# Mutating a nanobody against an MmcQ/YjbR family protein

The target was an MmcQ/YjbR family DNA-binding protein from Acidobacteriota.

Target sequence: MSLDRTRDFLLSLPRVEETLQWDNLVYWVLDKAVGGKMFAMMEPEPGGPHVAGFAVPADQFEPLLEIEGVRPAPYLARAQWVVVERWDVFTAAEWQHHLRAAHSRVEAKLPPRIQRLMELKQREYRVLVREKRAAAKSAGKK

Starting nanobody, numbered sequentially rather than by an antibody scheme: QVQLVESGGGLVQPGRSLRLSCAASGYDDDYIAAAWYRQAPGKQRELVASIALGFFTKYADSVKGRFTISRDNGKNTVYLQMNSLKPEDTAVYYCNVDDTYYWGQGTQVTVSS

Predicted complex (target, then binder):
Amino acid sequence: MSLDRTRDFLLSLPRVEETLQWDNLVYWVLDKAVGGKMFAMMEPEPGGPHVAGFAVPADQFEPLLEIEGVRPAPYLARAQWVVVERWDVFTAAEWQHHLRAAHSRVEAKLPPRIQRLMELKQREYRVLVREKRAAAKSAGKK
Amino acid sequence: QVQLVESGGGLVQPGRSLRLSCAASGYDDDYIAAAWYRQAPGKQRELVASIALGFFTKYADSVKGRFTISRDNGKNTVYLQMNSLKPEDTAVYYCNVDDTYYWGQGTQVTVSS
């Protein structure tokens, strides 16, 4: 599995936003400006101690930690995130399964008002995001 | 809604140390990333330090080697250890978690002879 193939898969999921923050590729269910939440993160530079991290459904957390190259993300025990050391820990199908599960788990935990944004038509959603980003920019000096 | 409370600021002489704390509430889960920003009068808020996934730390060039970001195990508290303070570090310091739009009041750090 490669960074590019994994990125393409993540961007194929419903209402995913990719940002570059803290030198990491960060993946959100819905845009942050409308209340979206992170579900995955990838290290873009090769050679680091980890390649990716993602949220895990409660019933999969312990089984995943039994896999060599999968560890709990430090300080994220309640959030139940794992980090993966190498791309070859999973097959492509397994990567896609776990990342889809991460997306679904985070979507399900969003407040109902935010969850309803998944149902907007694409044009309505993009207009809302642009409006909220503009409001956030003018409200603060970031 | 996330609520952020910064503390630990004060007036200190150059070369001294301070440790800032940030309490984050309104999260059901742990936050994935945390960061410290600062804003001096007449300037824009700037990133000082960040920590993501518990491993990936980044620092502004002006604070590398002097400041250390960390967080408590199992708690929603993030710290900034500031050593060898300089007058240029004078600012209001703000924490942020998961790049939220919500900001606390900040904590004033003043470094003066």

All structures and binding outcomes here were computational predictions, not measurements.

## The CDR loops around target Trp22 and Met41

Step 1 was I32M/F55G/D99E. Binder Ile32 had rested against target Met38, Leu76 and Trp81, and Phe55 against target His50, Pro74 and Val83. Asp99 had hydrogen-bonded to target Gln21 and formed a salt bridge with target Lys32. The variant was predicted to bind less tightly than the start. In a shifted pose, Met32 had no stable partner, Gly55 only grazed the surface, and Glu99 kept just target Trp22. Losses in all three loops probably contributed.

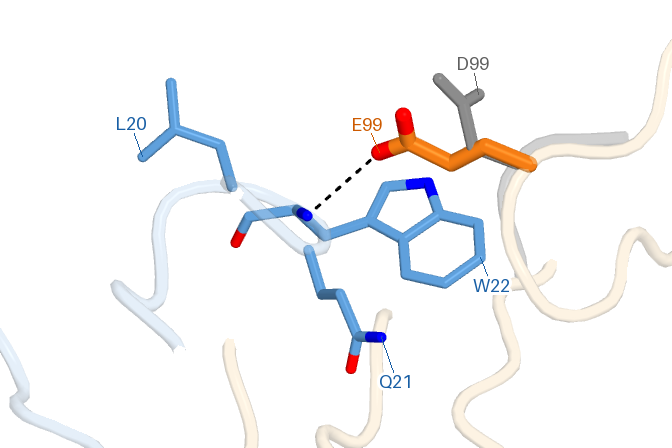
D99E near target Gln21 and Trp22, with the old binder overlaid on the new pose (old side chain gray, new one orange, target residues blue). Throughout, dashed lines are the polar contacts of just the one model drawn; the text follows the consensus of the predictions, so the two can differ.

Step 2 made A52I in CDR2, where alanine had touched target Met41. Predicted engagement with the target strengthened, making this the best design so far. Ile52 reached target Trp22 and Asn24 as well as Met41, and binder Asp28 and Lys58 gained hydrogen bonds. The larger hydrophobic side chain likely filled space that alanine had left empty.

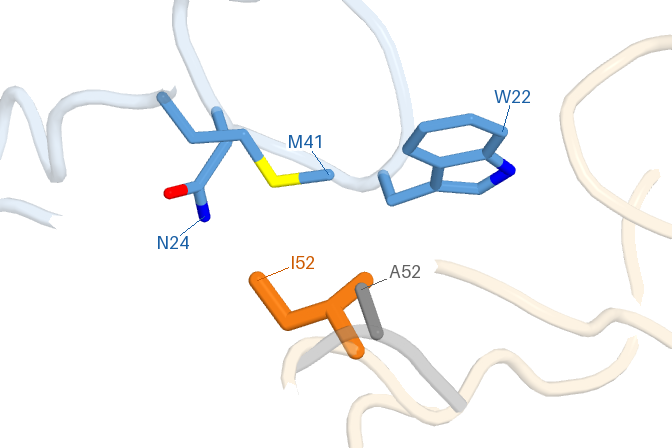
A52I beside target Trp22, Asn24 and Met41.

Step 3 added Y31D/D98F/D99Q. Tyr31 had brushed target Leu76, Asp98 had touched target Met38, and Asp99 had bonded to target Gln21 and Lys32. Scoring suggested poorer binding than with A52I alone. The nanobody moved, placing Asp31 against target Lys37 and Met38, Phe98 against target Trp28 and Lys32, and Gln99 against target Gln21 and Trp22. These contacts apparently did not repay the losses, which included salt bridges to target Lys32 and Lys109.

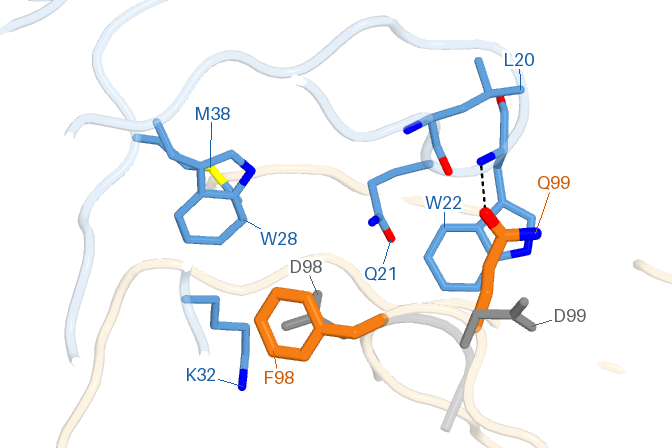
D99Q and D98F near target Gln21, Trp22, Trp28 and Lys32, with the old binder overlaid on the new pose.

Step 4 tried L53D/D99T/Y102W. Leu53 had nestled among target Met41, Gly53, Trp81 and Val83, Asp99 had held target Gln21 and Lys32, and Tyr102 had skimmed target Lys141. The set was predicted to be strongly affinity-reducing. No reliable pose emerged, although putting a charge into leucine's hydrophobic site was a plausible cause.

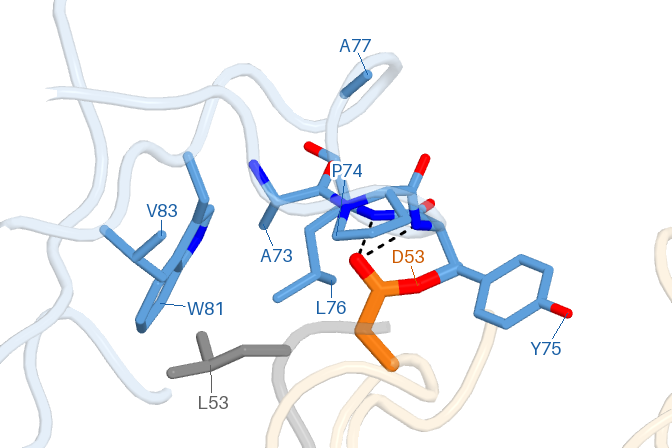
L53D with target Leu76, Trp81 and Val83.

Step 5 tested Y31D alone, replacing a tyrosine that had only glanced off target Leu76. The variant was expected to bind far less tightly than the best design so far. Asp31 hardly reached target Lys32 and Lys37, and the pose shifted, costing neighboring CDR1 residues their contacts with target Arg78, Lys109 and Leu76. In this background, tyrosine may have supported the loop indirectly.

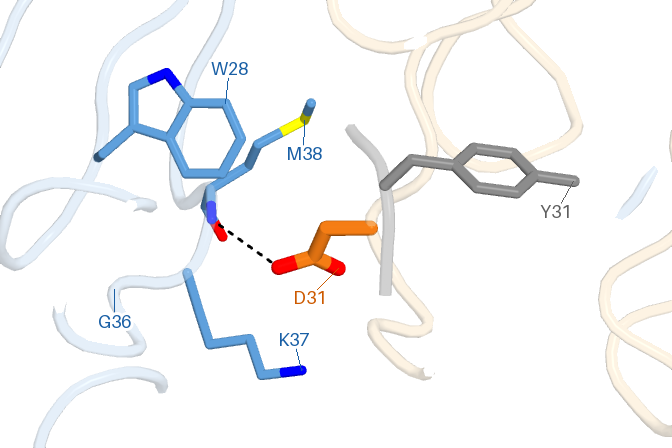
Y31D near target Trp28, Lys37 and Met38, with the old binder overlaid on the new pose.

Step 6 was L53N/F56T/Y101D. Leu53 had occupied its hydrophobic site, Phe56 had touched target Pro49, His50 and Val83, and Tyr101 had met target Lys32, Ala33 and Ala136. Modelled engagement faded sharply, and the nanobody could not be placed with confidence. Exchanging three bulky side chains for polar ones probably removed too much packing.

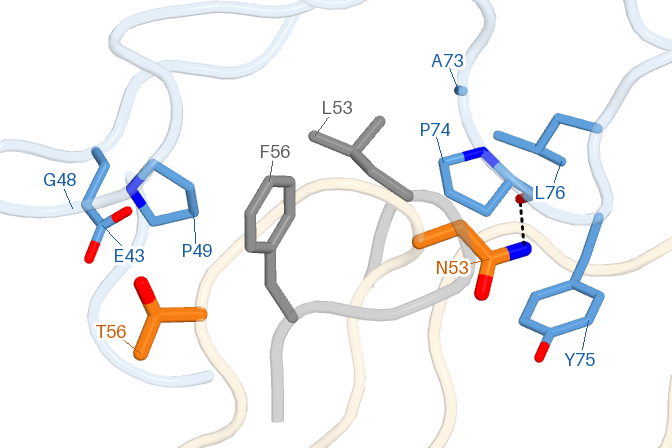
L53N and F56T with target Glu43, Pro49, Pro74 and Leu76.

## CDR3 and CDR1 near target Gln21, Trp28 and Met38

Step 7 introduced D99E/T100D/Y101D. Asp99 had paired with target Lys32, Thr100 had lacked a stable partner, and Tyr101 had lain against target Lys32, Ala33 and Ala136. Scoring pointed to much poorer binding. Glu99 kept the hydrogen bonds to target Gln21 and Lys32 but lost the salt bridge, Asp100 barely reached that lysine, and Asp101 touched target Lys141. Lost aromatic packing or crowded negative charges could have been responsible.

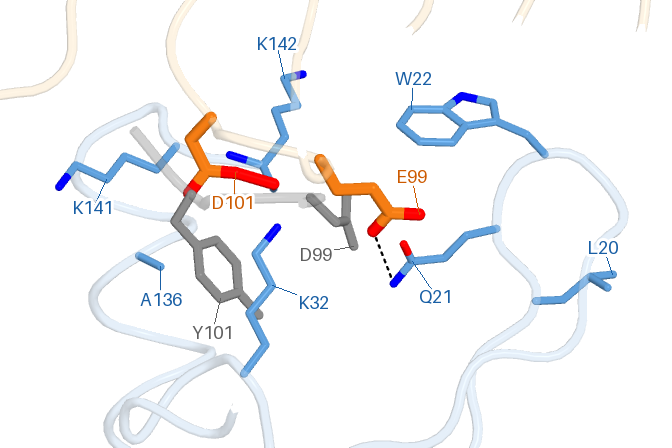
D99E and Y101D near target Gln21, Lys32, Ala136 and Lys141.

Step 8 combined I32F/F55S/D98F. Ile32 had contacted target Met38, Met41, Leu76 and Trp81, Phe55 target Pro74, and Asp98 only target Met38. The combination was predicted to be affinity-enhancing and was carried forward with A52I. In a new pose, Phe98 lay among target Gln21, Trp22, Val26, Trp28 and Met38. Phe32 only brushed target Leu76, Ser55 retained target Pro74, and binder Tyr31 gained target Met38 and Trp81. An aromatic ring at 98 likely suited that largely nonpolar patch, though D98F was never tested alone and had also appeared in the unfavorable step 3.

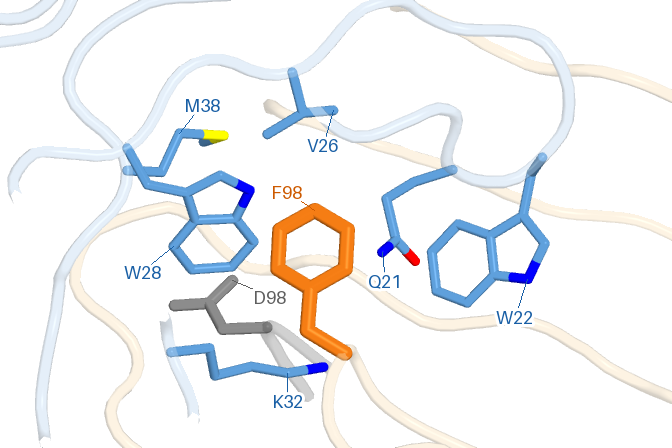
D98F among target Gln21, Trp22, Val26, Trp28 and Met38.

Step 9 made Y31D/A33G/A34R. Tyr31 had leaned on target Met38 and Trp81, while Ala33 and, more faintly, Ala34 had touched target Trp22. The variant was expected to bind about as well as the best design so far, and was not kept. Asp31 made a backbone hydrogen bond with target Tyr75, while Gly33 and Arg34 grazed target Trp22. New hydrogen bonds from binder Asp30 to the backbone of target Ala77 and Arg78 may have offset the lost packing. The contrast with step 5 suggested that the cost of Y31D depended on context.

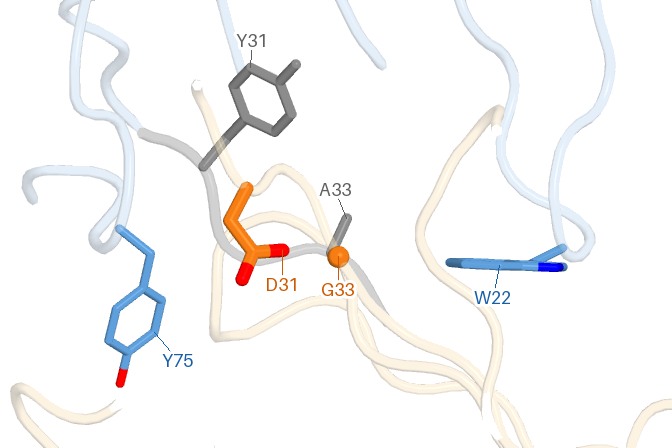
Y31D and A33G near target Trp22 and Tyr75, with the old binder overlaid on the new pose.

## The hydrophobic surface around target Trp81 and its edges

Step 10 tried L53G/F98W/Y101D. Leu53 had contacted target Met38, Met41, Gly53, Leu76, Trp81 and Val83, Phe98 the patch around target Trp28, and Tyr101 target Ala136 and Lys137. Predicted engagement weakened. Binder Gly53 and Asp101 made only glancing contacts, and Trp98 kept target Gln21 and Trp28 while losing the rest of its patch. Poorer filling of both hydrophobic sites was the likely reason.

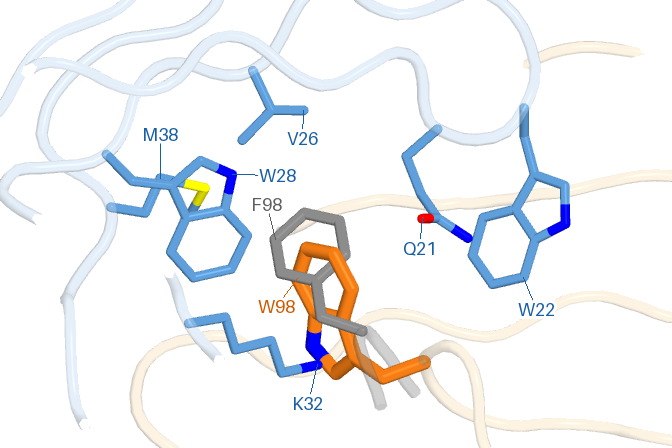
F98W with target Gln21, Trp22, Val26, Trp28 and Met38.

Step 11 was Y31E/Y101F/Y102L. Tyr31 had touched target Met38 and Trp81, Tyr101 target Ala136 and Lys137, and Tyr102 target Gly140. Scoring suggested poorer binding. Glu31 formed a salt bridge with target Lys37, Phe101 met target Lys137 and Gly140, and Leu102 had no lasting contact. The new charge pair apparently could not make up for the lost aromatic packing.

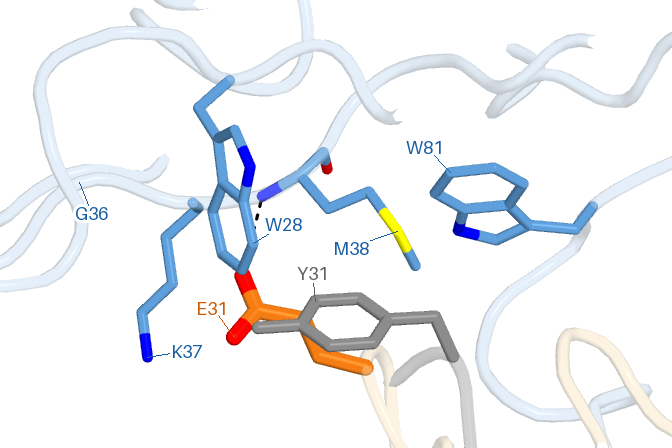
Y31E beside target Lys37, Met38 and Trp81.

Step 12 made D29Y/I52V/L53M. Asp29 had lacked a steady partner, Ile52 had spanned target Trp22, Asn24 and Met41, and Leu53 had filled the site by target Trp81. The mutations were computed to reduce affinity greatly. With no dependable pose, contacts could not explain the result, but the CDR2 pair may have needed a particular shape as well as hydrophobicity.

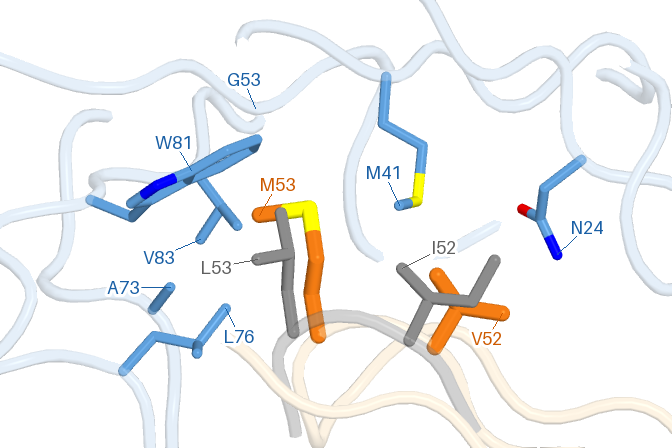
L53M and I52V with target Asn24, Met41, Trp81 and Val83.

Step 13 tried D29T/L53I/Y102F. Asp29 had made no stable contact, Leu53 had sat in the same site, and Tyr102 had touched target Gly140. The variant was predicted to bind far less tightly. Thr29 stayed free and Phe102 kept target Gly140. Ile53 retained target Met41, Leu76 and Trp81 but lost target Met38, Gly53 and Val83, and binder Tyr31 lost target Trp81. Isoleucine branches closer to the backbone than leucine and probably fitted less well, although the other mutations could have contributed.

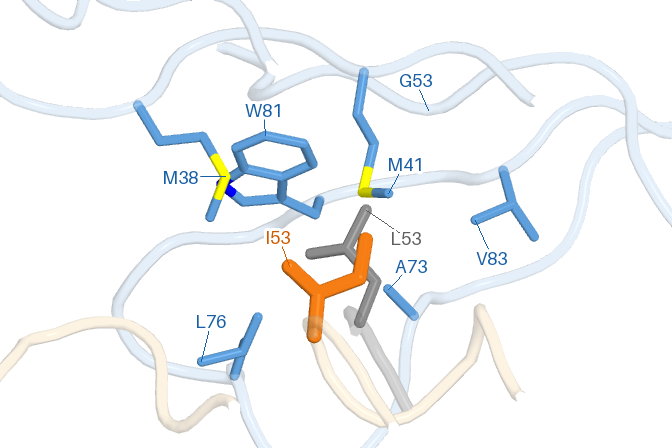
L53I among target Met38, Met41, Leu76, Trp81 and Val83.

## The loops flanking target Trp22

Step 14 introduced S50D/F56R/F98P. Ser50 had touched target Trp22, Phe56 had covered target Met41, Glu43, His50, Ala52 and Val83, and Phe98 had occupied the patch around target Trp28. Modelled engagement fell steeply, leaving no trustworthy pose. Removing two aromatic rings and placing a charge beside the target's tryptophan were plausible causes.

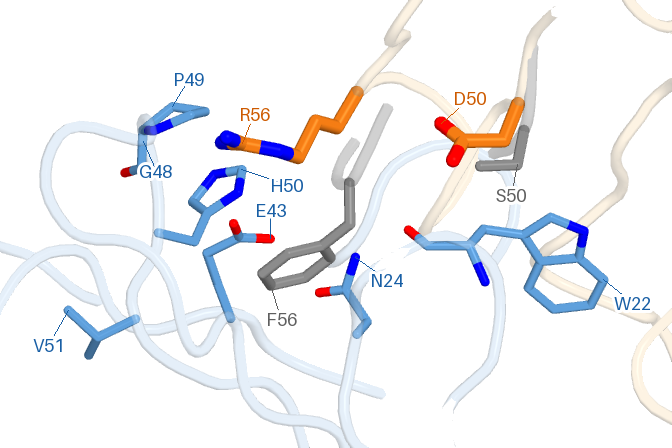
F56R and S50D near target Trp22, Glu43 and His50.

Step 15 made D30E/A33G/D99Q. Asp30 had skimmed target Leu76, Ala79 and Lys109, Ala33 had touched target Trp22, and Asp99 had no stable partner in this pose. Scoring suggested better binding than the step 8 design, and the mutations were kept. Glu30 settled against target Leu76 and Ala79, while Gly33 only grazed target Trp22. Gln99 touched target Trp28 and hydrogen-bonded to target Gln21 and, through its backbone, target Lys32. Binder Phe32 took over target Met38 and Trp81 from Tyr31, and Ser55 gained a hydrogen bond to target His50. Longer side chains and a resettled CDR1 may have acted together.

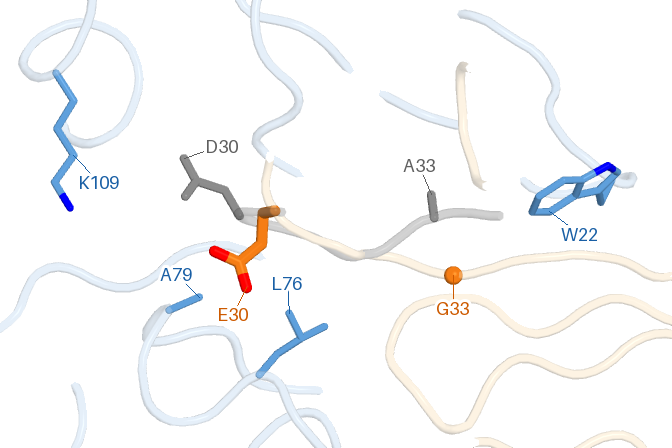
D30E and A33G with target Trp22, Leu76, Ala79 and Lys109.

## The whole interface

The best design overall carried D30E/I32F/A33G/A52I/F55S/D98F/D99Q. It was predicted to bind far better than the start, with a confidently modelled interface.

Final sequence: QVQLVESGGGLVQPGRSLRLSCAASGYDDEYFGAAWYRQAPGKQRELVASIILGSFTKYADSVKGRFTISRDNGKNTVYLQMNSLKPEDTAVYYCNVFQTYYWGQGTQVTVSS

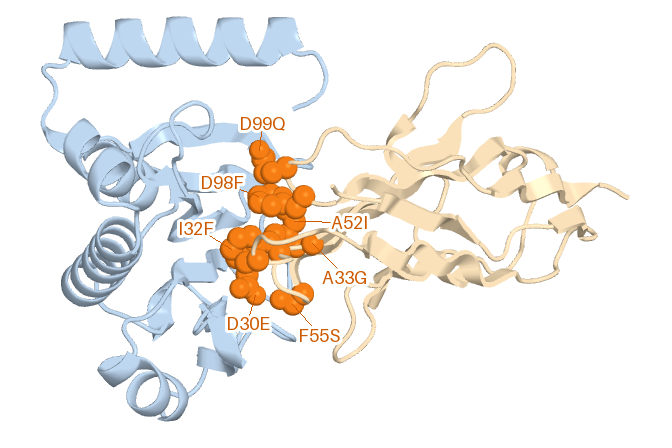
The final complex, with the target pale blue, the binder pale orange and side chains that differ from the start as orange spheres.

The predictions favored a hydrophobic center on CDR2: isoleucine at 52 against target Trp22 and Met41, leucine at 53 in the site around target Trp81, and phenylalanine at 56 by target His50 and Val83. Aromatic rings extended it, at 98 against target Trp22, Val26 and Trp28, and at 32 against target Met38 and Trp81. Around the rim, the favored design used polar side chains, with Gln99, Ser55 and framework Tyr37 hydrogen-bonding to target Gln21, His50 and Trp22, respectively.

The predictions disfavored every set that replaced Leu53, even with isoleucine or methionine, along with sets that made position 56 polar or put aspartate at 101. Acidic residues at 31 never came with a gain. Only A52I earned its improvement alone, so the other favored mutations were supported as combinations, in the pose where they were modelled.